The target was a DDE family transposase from Streptomycetaceae, possibly a single domain of it.

Target sequence: MFAVELSFTVDRVGVPPSTETVEASVLRNGCGGRTRLEHLRVRRIAQAMFVVAFLAARTAGDASDFARRIGWQVSAELRHLQYIGQRVWTGDDF

Starting nanobody, numbered sequentially along the chain: QVQLVESGGGLVQAGGSLRLSCAASGSISRIFEMGWYRQAPGKQRELVAAIFFAGLIIYADSVKGRFTLSRDNAKNTVYLQMNSLKPEDTAVYYCNVDASREYWGQGTQVTVSS

The two are predicted to dock like this:
Amino acid sequence: MFAVELSFTVDRVGVPPSTETVEASVLRNGCGGRTRLEHLRVRRIAQAMFVVAFLAARTAGDASDFARRIGWQVSAELRHLQYIGQRVWTGDDF
Amino acid sequence: QVQLVESGGGLVQAGGSLRLSCAASGSISRIFEMGWYRQAPGKQRELVAAIFFAGLIIYADSVKGRFTLSRDNAKNTVYLQMNSLKPEDTAVYYCNVDASREYWGQGTQVTVSS
Repeated sequence: MFAVELSFTVDRVGVPPSTETVEASVLRNGCGGRTRLEHLRVRRIAQAMFVVAFLAARTAGDASDFARRIGWQVSAELRHLQYIGQRVWTGDDF
Repeated sequence: QVQLVESGGGLVQAGGSLRLSCAASGSISRIFEMGWYRQAPGKQRELVAAIFFAGLIIYADSVKGRFTLSRDNAKNTVYLQMNSLKPEDTAVYYCNVDASREYWGQGTQVTVSS
């Protein structure tokens, strides 16, 4: 199980997508592959949008490749949102 | 069954300080967000402060600059340091952890007198 954080910038001009719209786009683009998207949350903070997802993947490399693909696809699908990168880790415990 | 346990609430005069603590009775994994919400009588529960993702901290505008959220990894505890308290801060404060499921504490009362 891996956690990925997708980071996007939100354009200052125009109407950016809602967190719900971004979530739906991630789910659409994350469906049907070998790497499974288990859970996700979307949060907007100022001019940034973050997606954190937990992935069932074999390796960190597979998780990273999956995250990168989704980041580019979401950015291509939604206006006023630009993918800038991702982080991968094994998650945090409390 | 994991439970969140809050402590540190009480009665304080305006301008005073309190420190709230939250600890889990067991392990919670796959965390998206942890922090504090509050609910005053007759109002909806509102976010106060949260650690989001791997360390990004967000605050409600009404508490920014007065409250500080922190986490002690050694004690596995989340703290809310509340300074310059106002009567408007009077509420029940709830610890929250959002993970594969959502966990809530029972709440701790904070009362700020004029």

All structures were modeled, so every effect on binding is a prediction rather than a measurement.

The first candidate carried F32I and N96E. In CDR1, Phe32 had packed against target His39, Leu40, Arg41, Val52 and Phe54, while Asn96 in CDR3 had no steady contact. According to the structural model, the pair decreased binding. No reliable pose emerged, and neither edit could be blamed alone.

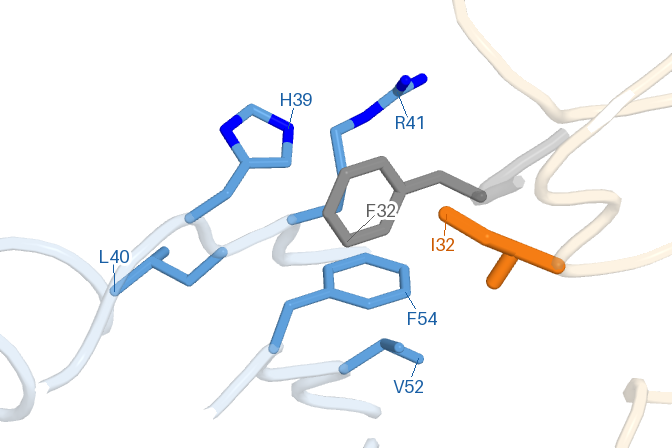
F32I near target His39, Leu40, Arg41, Val52 and Phe54, with the old side chain gray, the new one orange and target residues blue. These views use one predicted model apiece and draw its polar contacts as dashes; some don't hold up in repeat predictions, and the text doesn't count them.

Next came A54Y and R101G. Ala54 in CDR2 had grazed target Arg87, and Arg101 in CDR3 had no consistent partner. Set against the running best, still the starting design, this variant was a weaker predicted binder. Its placement was too uncertain to explain why.

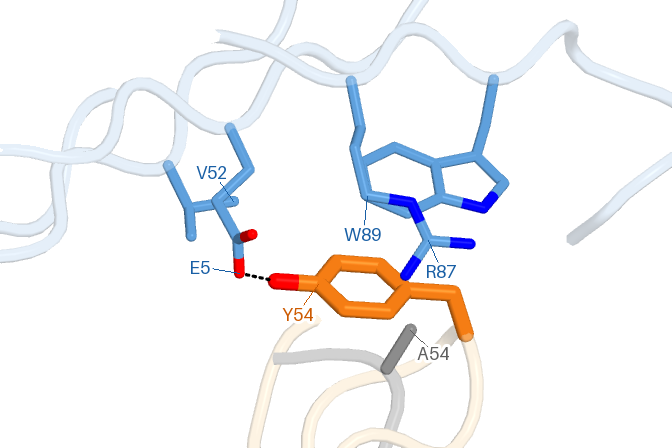
A54Y near target Glu5, Val52, Arg87 and Trp89.

A54Y was then paired with D98S, replacing a CDR3 aspartate salt-bridged to target Arg41. With these in place, the target was predicted to be engaged worse than by the running best. The pose was unresolved, although losing the charge pair may have contributed.

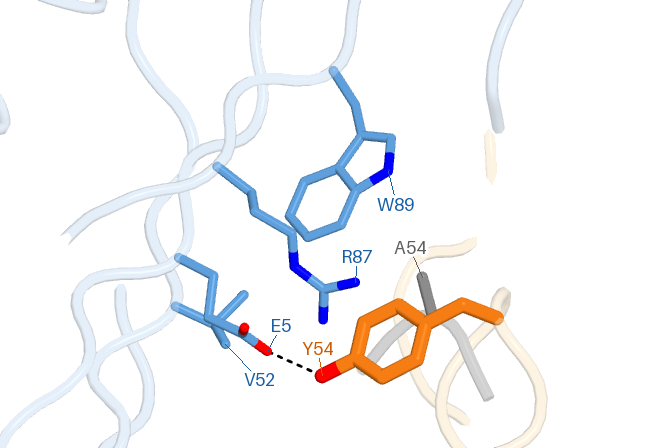
A54Y with target Glu5, Val52, Arg87 and Trp89.

I58E and D98V altered Ile58, which lay against target Ile45 from CDR2, and the same salt-bridging Asp98. Scoring the pair suggested poorer binding. The model gave no dependable arrangement, but valine could not have supplied the charge that matched target Arg41.

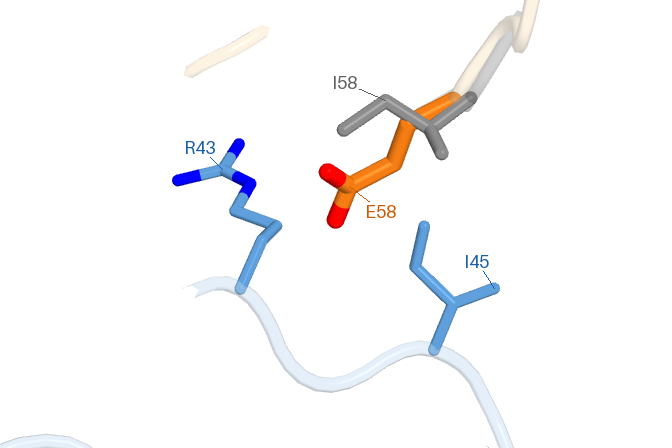
I58E, overlaid on the earlier pose, near target Arg43 and Ile45.

F32L and A54I changed the broadly packed Phe32 and the lightly touching Ala54. Following these edits, the modeled complex was less stable and lacked a clear pose. Leucine may have fitted the ring's site poorly, though its effect was not isolated.

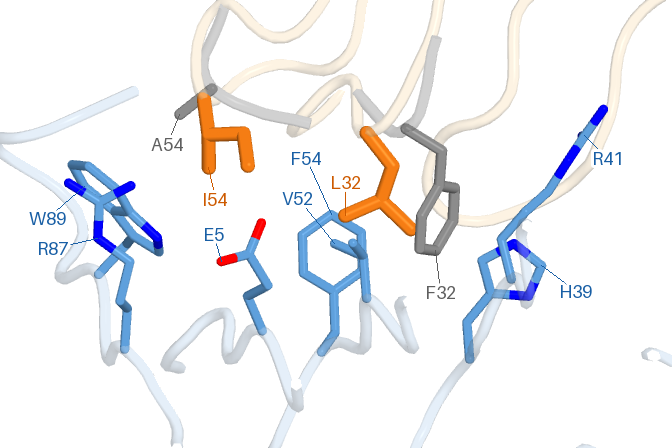
F32L and A54I near target Glu5, His39, Arg41, Val52, Phe54, Arg87 and Trp89.

I28N and E33D both fell in CDR1. Ile28 had packed on target Phe94 and shared a backbone hydrogen bond with it, while Glu33 formed a salt bridge with target Arg43. According to the model, the edits reduced binding. No pose could be trusted, but asparagine's polarity or aspartate's shorter reach could have been responsible.

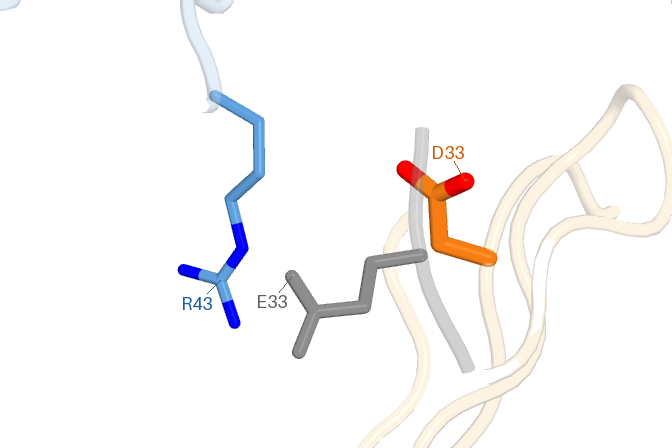
E33D, overlaid on the earlier pose, near target Arg43.

Another candidate combined S27D, at a CDR1 serine brushing target Asp93 and Phe94, with A54P, beside target Arg87. It was a weaker predicted binder than the running best, with no settled pose. Repulsion from target Asp93 or a proline-constrained CDR2 were possible causes.

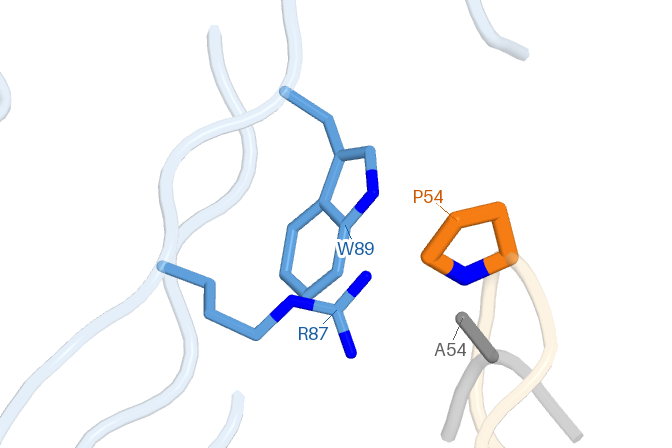
A54P near target Arg87 and Trp89.

S29F and I58A replaced Ser29, in faint contact with target Asp92 and Asp93 from CDR1, and Ile58, the partner of target Ile45. With both in place, predicted engagement was worse. The geometry was uncertain, though a phenyl ring may have suited those acidic neighbors poorly.

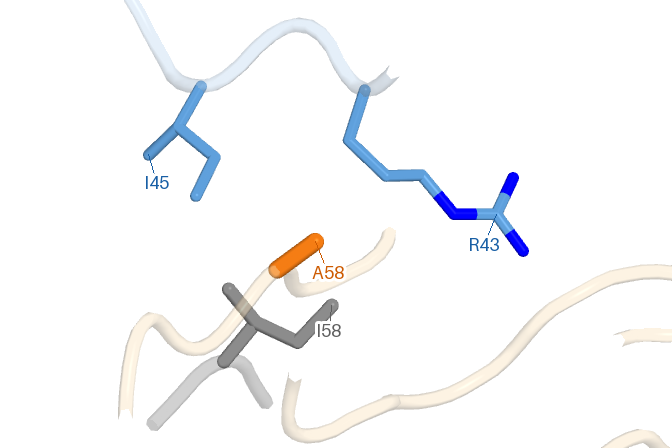
I58A near target Arg43 and Ile45.

S29L and A54Y enlarged two residues at the margin of the interface, near the target's aspartates and Arg87 respectively. Scoring suggested poorer binding. Again no credible pose was available to account for it.

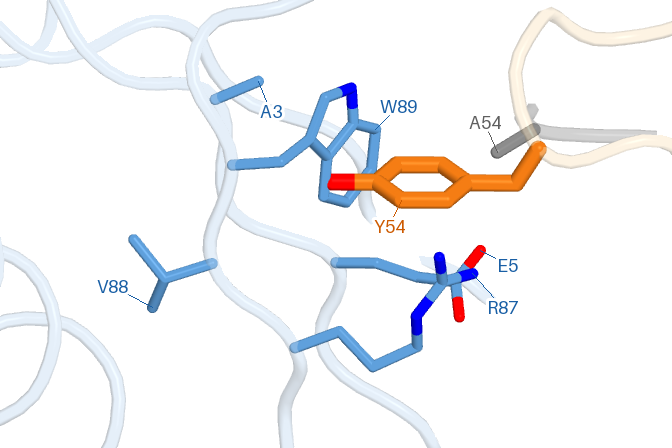
A54Y, overlaid on the earlier pose, near target Ala3, Glu5, Arg87, Val88 and Trp89.

S27R and S29T changed both serines that skimmed the target's C-terminal tail. Following the edits, the modeled complex was about equally stable, and the starting design was retained. Arg27 formed a salt bridge with target Asp93, Thr29 grazed that residue, and Ala54 gained packing on target Trp89. The new charge pair was perhaps too exposed to add much.

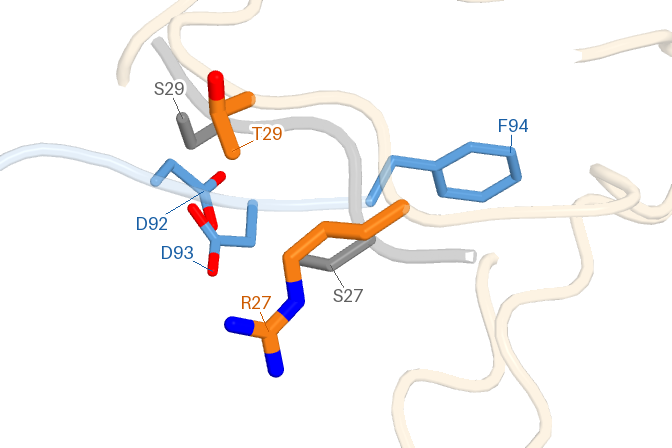
S27R and S29T near target Asp92, Asp93 and Phe94.

I58N and N96E replaced the isoleucine on target Ile45 and the asparagine with no steady partner. According to the model, they increased binding, and this candidate became the running best. Neither new residue held a steady contact, but the pose shifted. Binder Arg30 gained a salt bridge with target Glu38, binder Phe52 and Phe53 reached target Arg41 and Phe54 respectively, and Leu56 left target Ile45. The benefit therefore seemed indirect and could not be assigned to either edit.

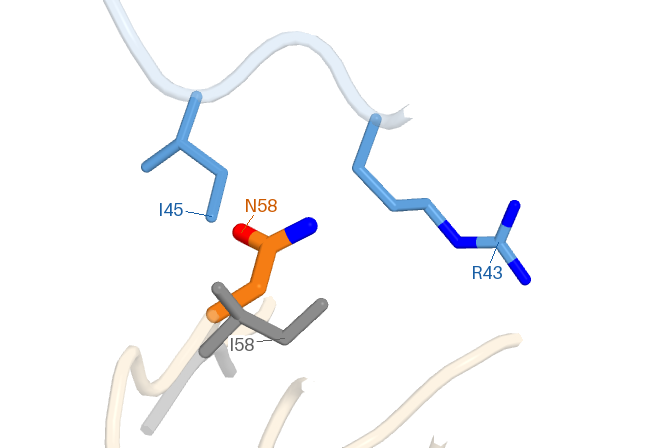
I58N near target Arg43 and Ile45.

On this background, F32L was combined with I57T. Phe32 still covered its patch around target Val52 and Phe54, whereas Ile57 in CDR2 made no lasting contact. The variant was a far weaker predicted binder, without a reliable pose. Both leucine-bearing candidates had now lost, suggesting an unsuitable shape at position 32.

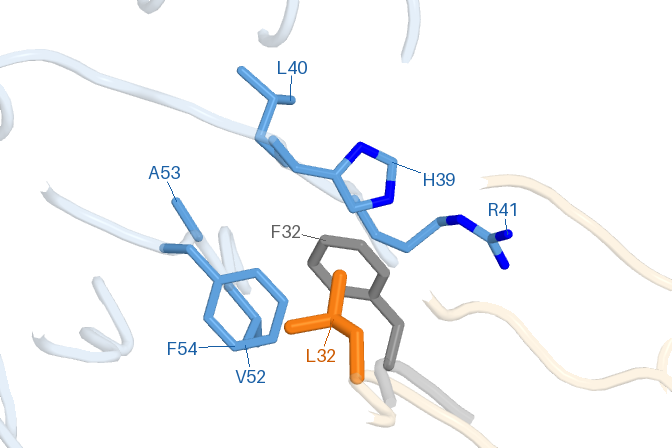
F32L near target His39, Leu40, Arg41, Val52, Ala53 and Phe54.

F53G and S100N followed. Phe53 in CDR2 had nestled among target Ala3, Val52, Phe54, Trp89 and Phe94, while Ser100 in CDR3 only brushed target Arg41. With these edits, predicted engagement was far worse. No pose was established, but removing the ring probably emptied a hydrophobic site.

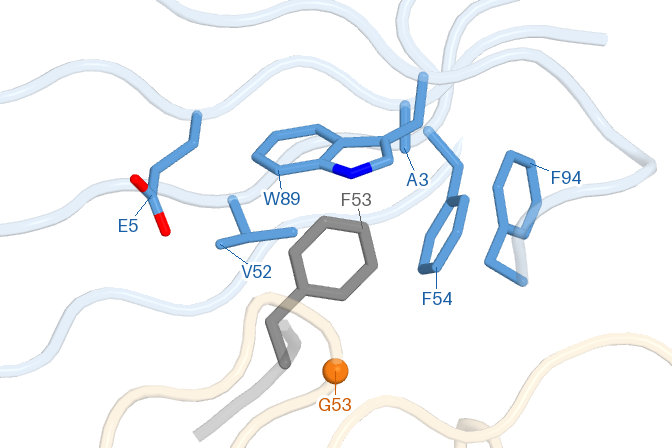
F53G, overlaid on the earlier pose, near target Ala3, Glu5, Val52, Phe54, Trp89 and Phe94.

F53Y and S100Q revisited that packed ring and peripheral serine. Scoring suggested far poorer binding, again with no clear placement. The nonpolar site may have rejected even an added hydroxyl, although position 100 had changed in both candidates.

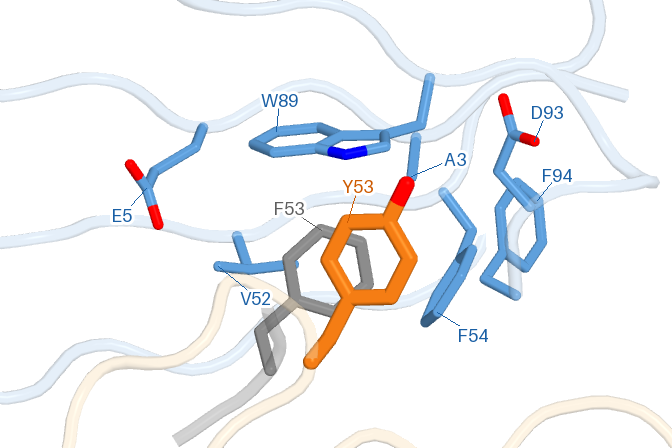
F53Y, overlaid on the earlier pose, near target Ala3, Glu5, Val52, Phe54, Trp89, Asp93 and Phe94.

F32I and A54Y were next tried together, replacing the ring on the target's His39–Phe54 patch and an alanine now resting on target Trp89. Following these edits, the modeled complex was far more stable and became the running best. Ile32 kept the old contacts except target Arg41. Tyr54 packed on target Glu5, Val52 and Trp89 and hydrogen-bonded to Glu5. Binder Glu33 gained a salt bridge with target Arg41, and framework Tyr37 a hydrogen bond to target Arg43, while the Arg30 bridge to target Glu38 and the Asp98 bridge to target Arg43 were lost. Both edits had appeared in losing candidates, so their value probably depended on each other or on the shifted pose.

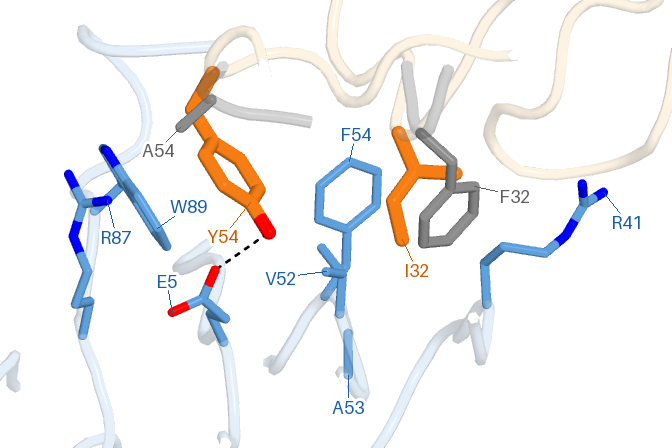
F32I and A54Y near target Glu5, Arg41, Val52, Ala53, Phe54, Arg87 and Trp89.

D98S and S100P altered CDR3, where Asp98 hydrogen-bonded to target His39 and salt-bridged target Arg41, and Ser100 grazed His39. According to the model, binding decreased. Ser98 hydrogen-bonded to both target residues, and Pro100 packed on His39 and bonded to it through the backbone, while Ala99 lost its own backbone bond there. The missing charge, a rearranged loop, or both could have been the cost.

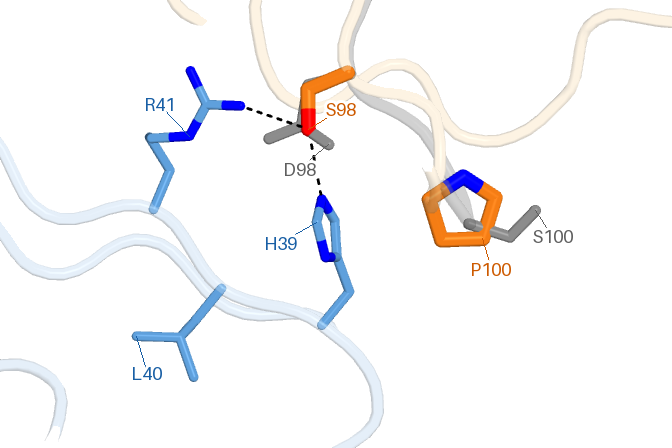
D98S and S100P near target His39, Leu40 and Arg41.

F52R and E102G replaced a CDR2 ring lying on target Arg41, Arg43 and Val52, and a CDR3 glutamate salt-bridged to Arg41. The variant was a far weaker predicted binder than the running best. Its pose was indeterminate, but adding a positive charge and removing a negative one beside the target's arginines was plausibly unfavorable.

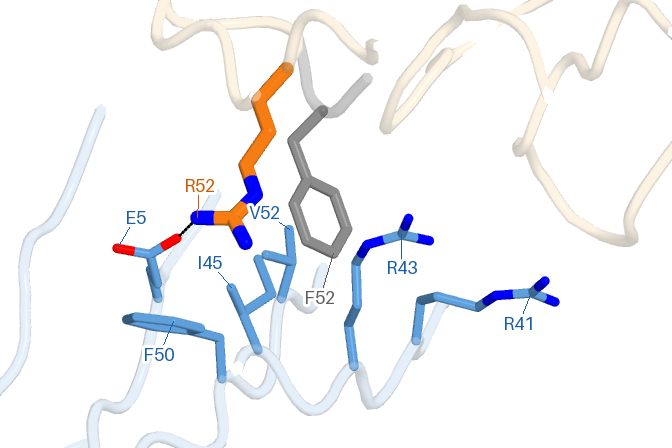
F52R near target Glu5, Arg41, Arg43, Ile45, Phe50 and Val52.

R30K and I32M changed CDR1, where Arg30 packed on target Met1, Phe54 and Phe94, and Ile32 on target His39, Leu40, Val52 and Phe54. With both in place, predicted engagement improved, giving a new running best. Lys30 kept those contacts, added target Gly91, and hydrogen-bonded to the backbones of Gly91 and Phe94. Met32 extended to target Arg41 and Ala53, perhaps because an unbranched, flexible chain fitted the patch more fully. Binder Phe53 lost contact with target Val52.

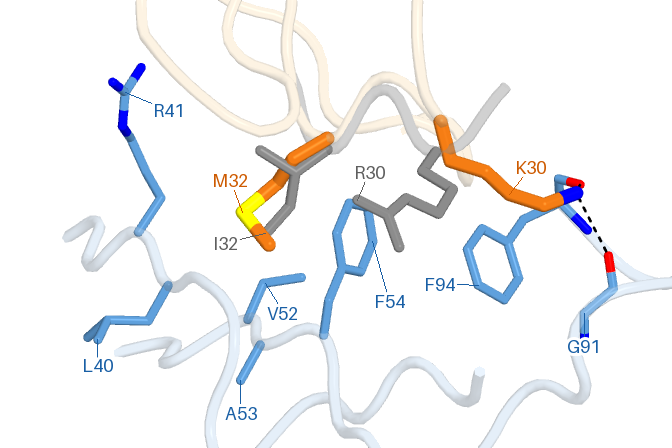
I32M and R30K near target Leu40, Arg41, Val52, Ala53, Phe54, Gly91 and Phe94.

K30R and D98S replaced the lysine bonded to the target's tail and the aspartate engaging target His39 and Arg41. Scoring suggested essentially unchanged binding, and neither edit was kept. Arg30 lost the backbone hydrogen bonds, and Ser98 retained only a hydrogen bond to target His39. The lost interactions were apparently dispensable here, hinting that Met32 drove the preceding gain.

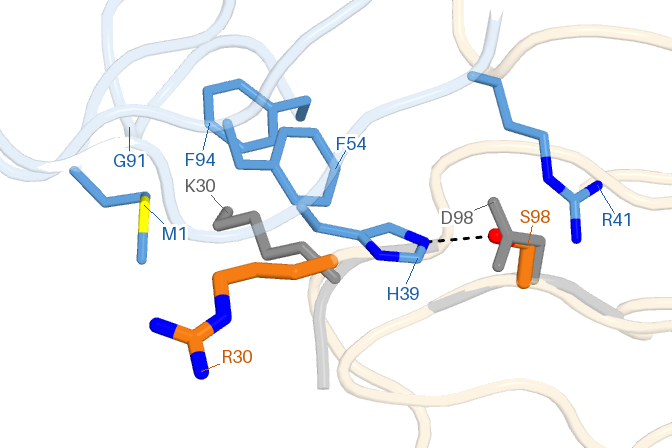
K30R and D98S near target Met1, His39, Arg41, Phe54, Gly91 and Phe94.

The best design overall carried R30K, F32M, A54Y, I58N and N96E, and was predicted to bind far better than the start through a confidently modeled interface: QVQLVESGGGLVQAGGSLRLSCAASGSISKIMEMGWYRQAPGKQRELVAAIFFYGLINYADSVKGRFTLSRDNAKNTVYLQMNSLKPEDTAVYYCEVDASREYWGQGTQVTVSS

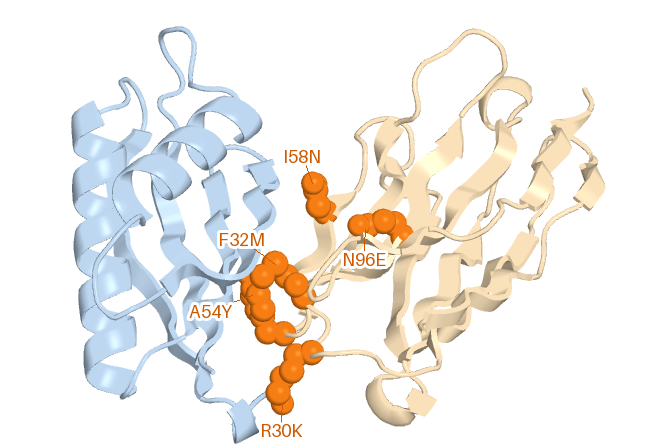
The final complex, with the target pale blue, the binder pale orange and side chains differing from the start as orange spheres.

The predictions favored hydrophobic packing on the target's strands, flanked by acidic side chains facing its arginines. Binder position 32 was best served by methionine against target Val52 and Phe54. Phe53 suited the nonpolar site around target Trp89 and Phe94, Phe52 lay along target Arg41 and Arg43, and Tyr54 combined packing on target Trp89 with a hydrogen bond to target Glu5, though only in the later backgrounds. Glu33, Glu96, Asp98 and Glu102 all paired with target Arg41, and Glu33 also with Arg43, although Asp98 appeared replaceable in the best design. Lysine or arginine at position 30 covered the target's tail, while Leu56 and Asn58 rested on target Ile45.

With the caution that every edit was tested in a pair, the predictions argued against leucine at 32, glycine or tyrosine at 53, a shortened acid at 33, and making the surface facing the target's arginines more positive.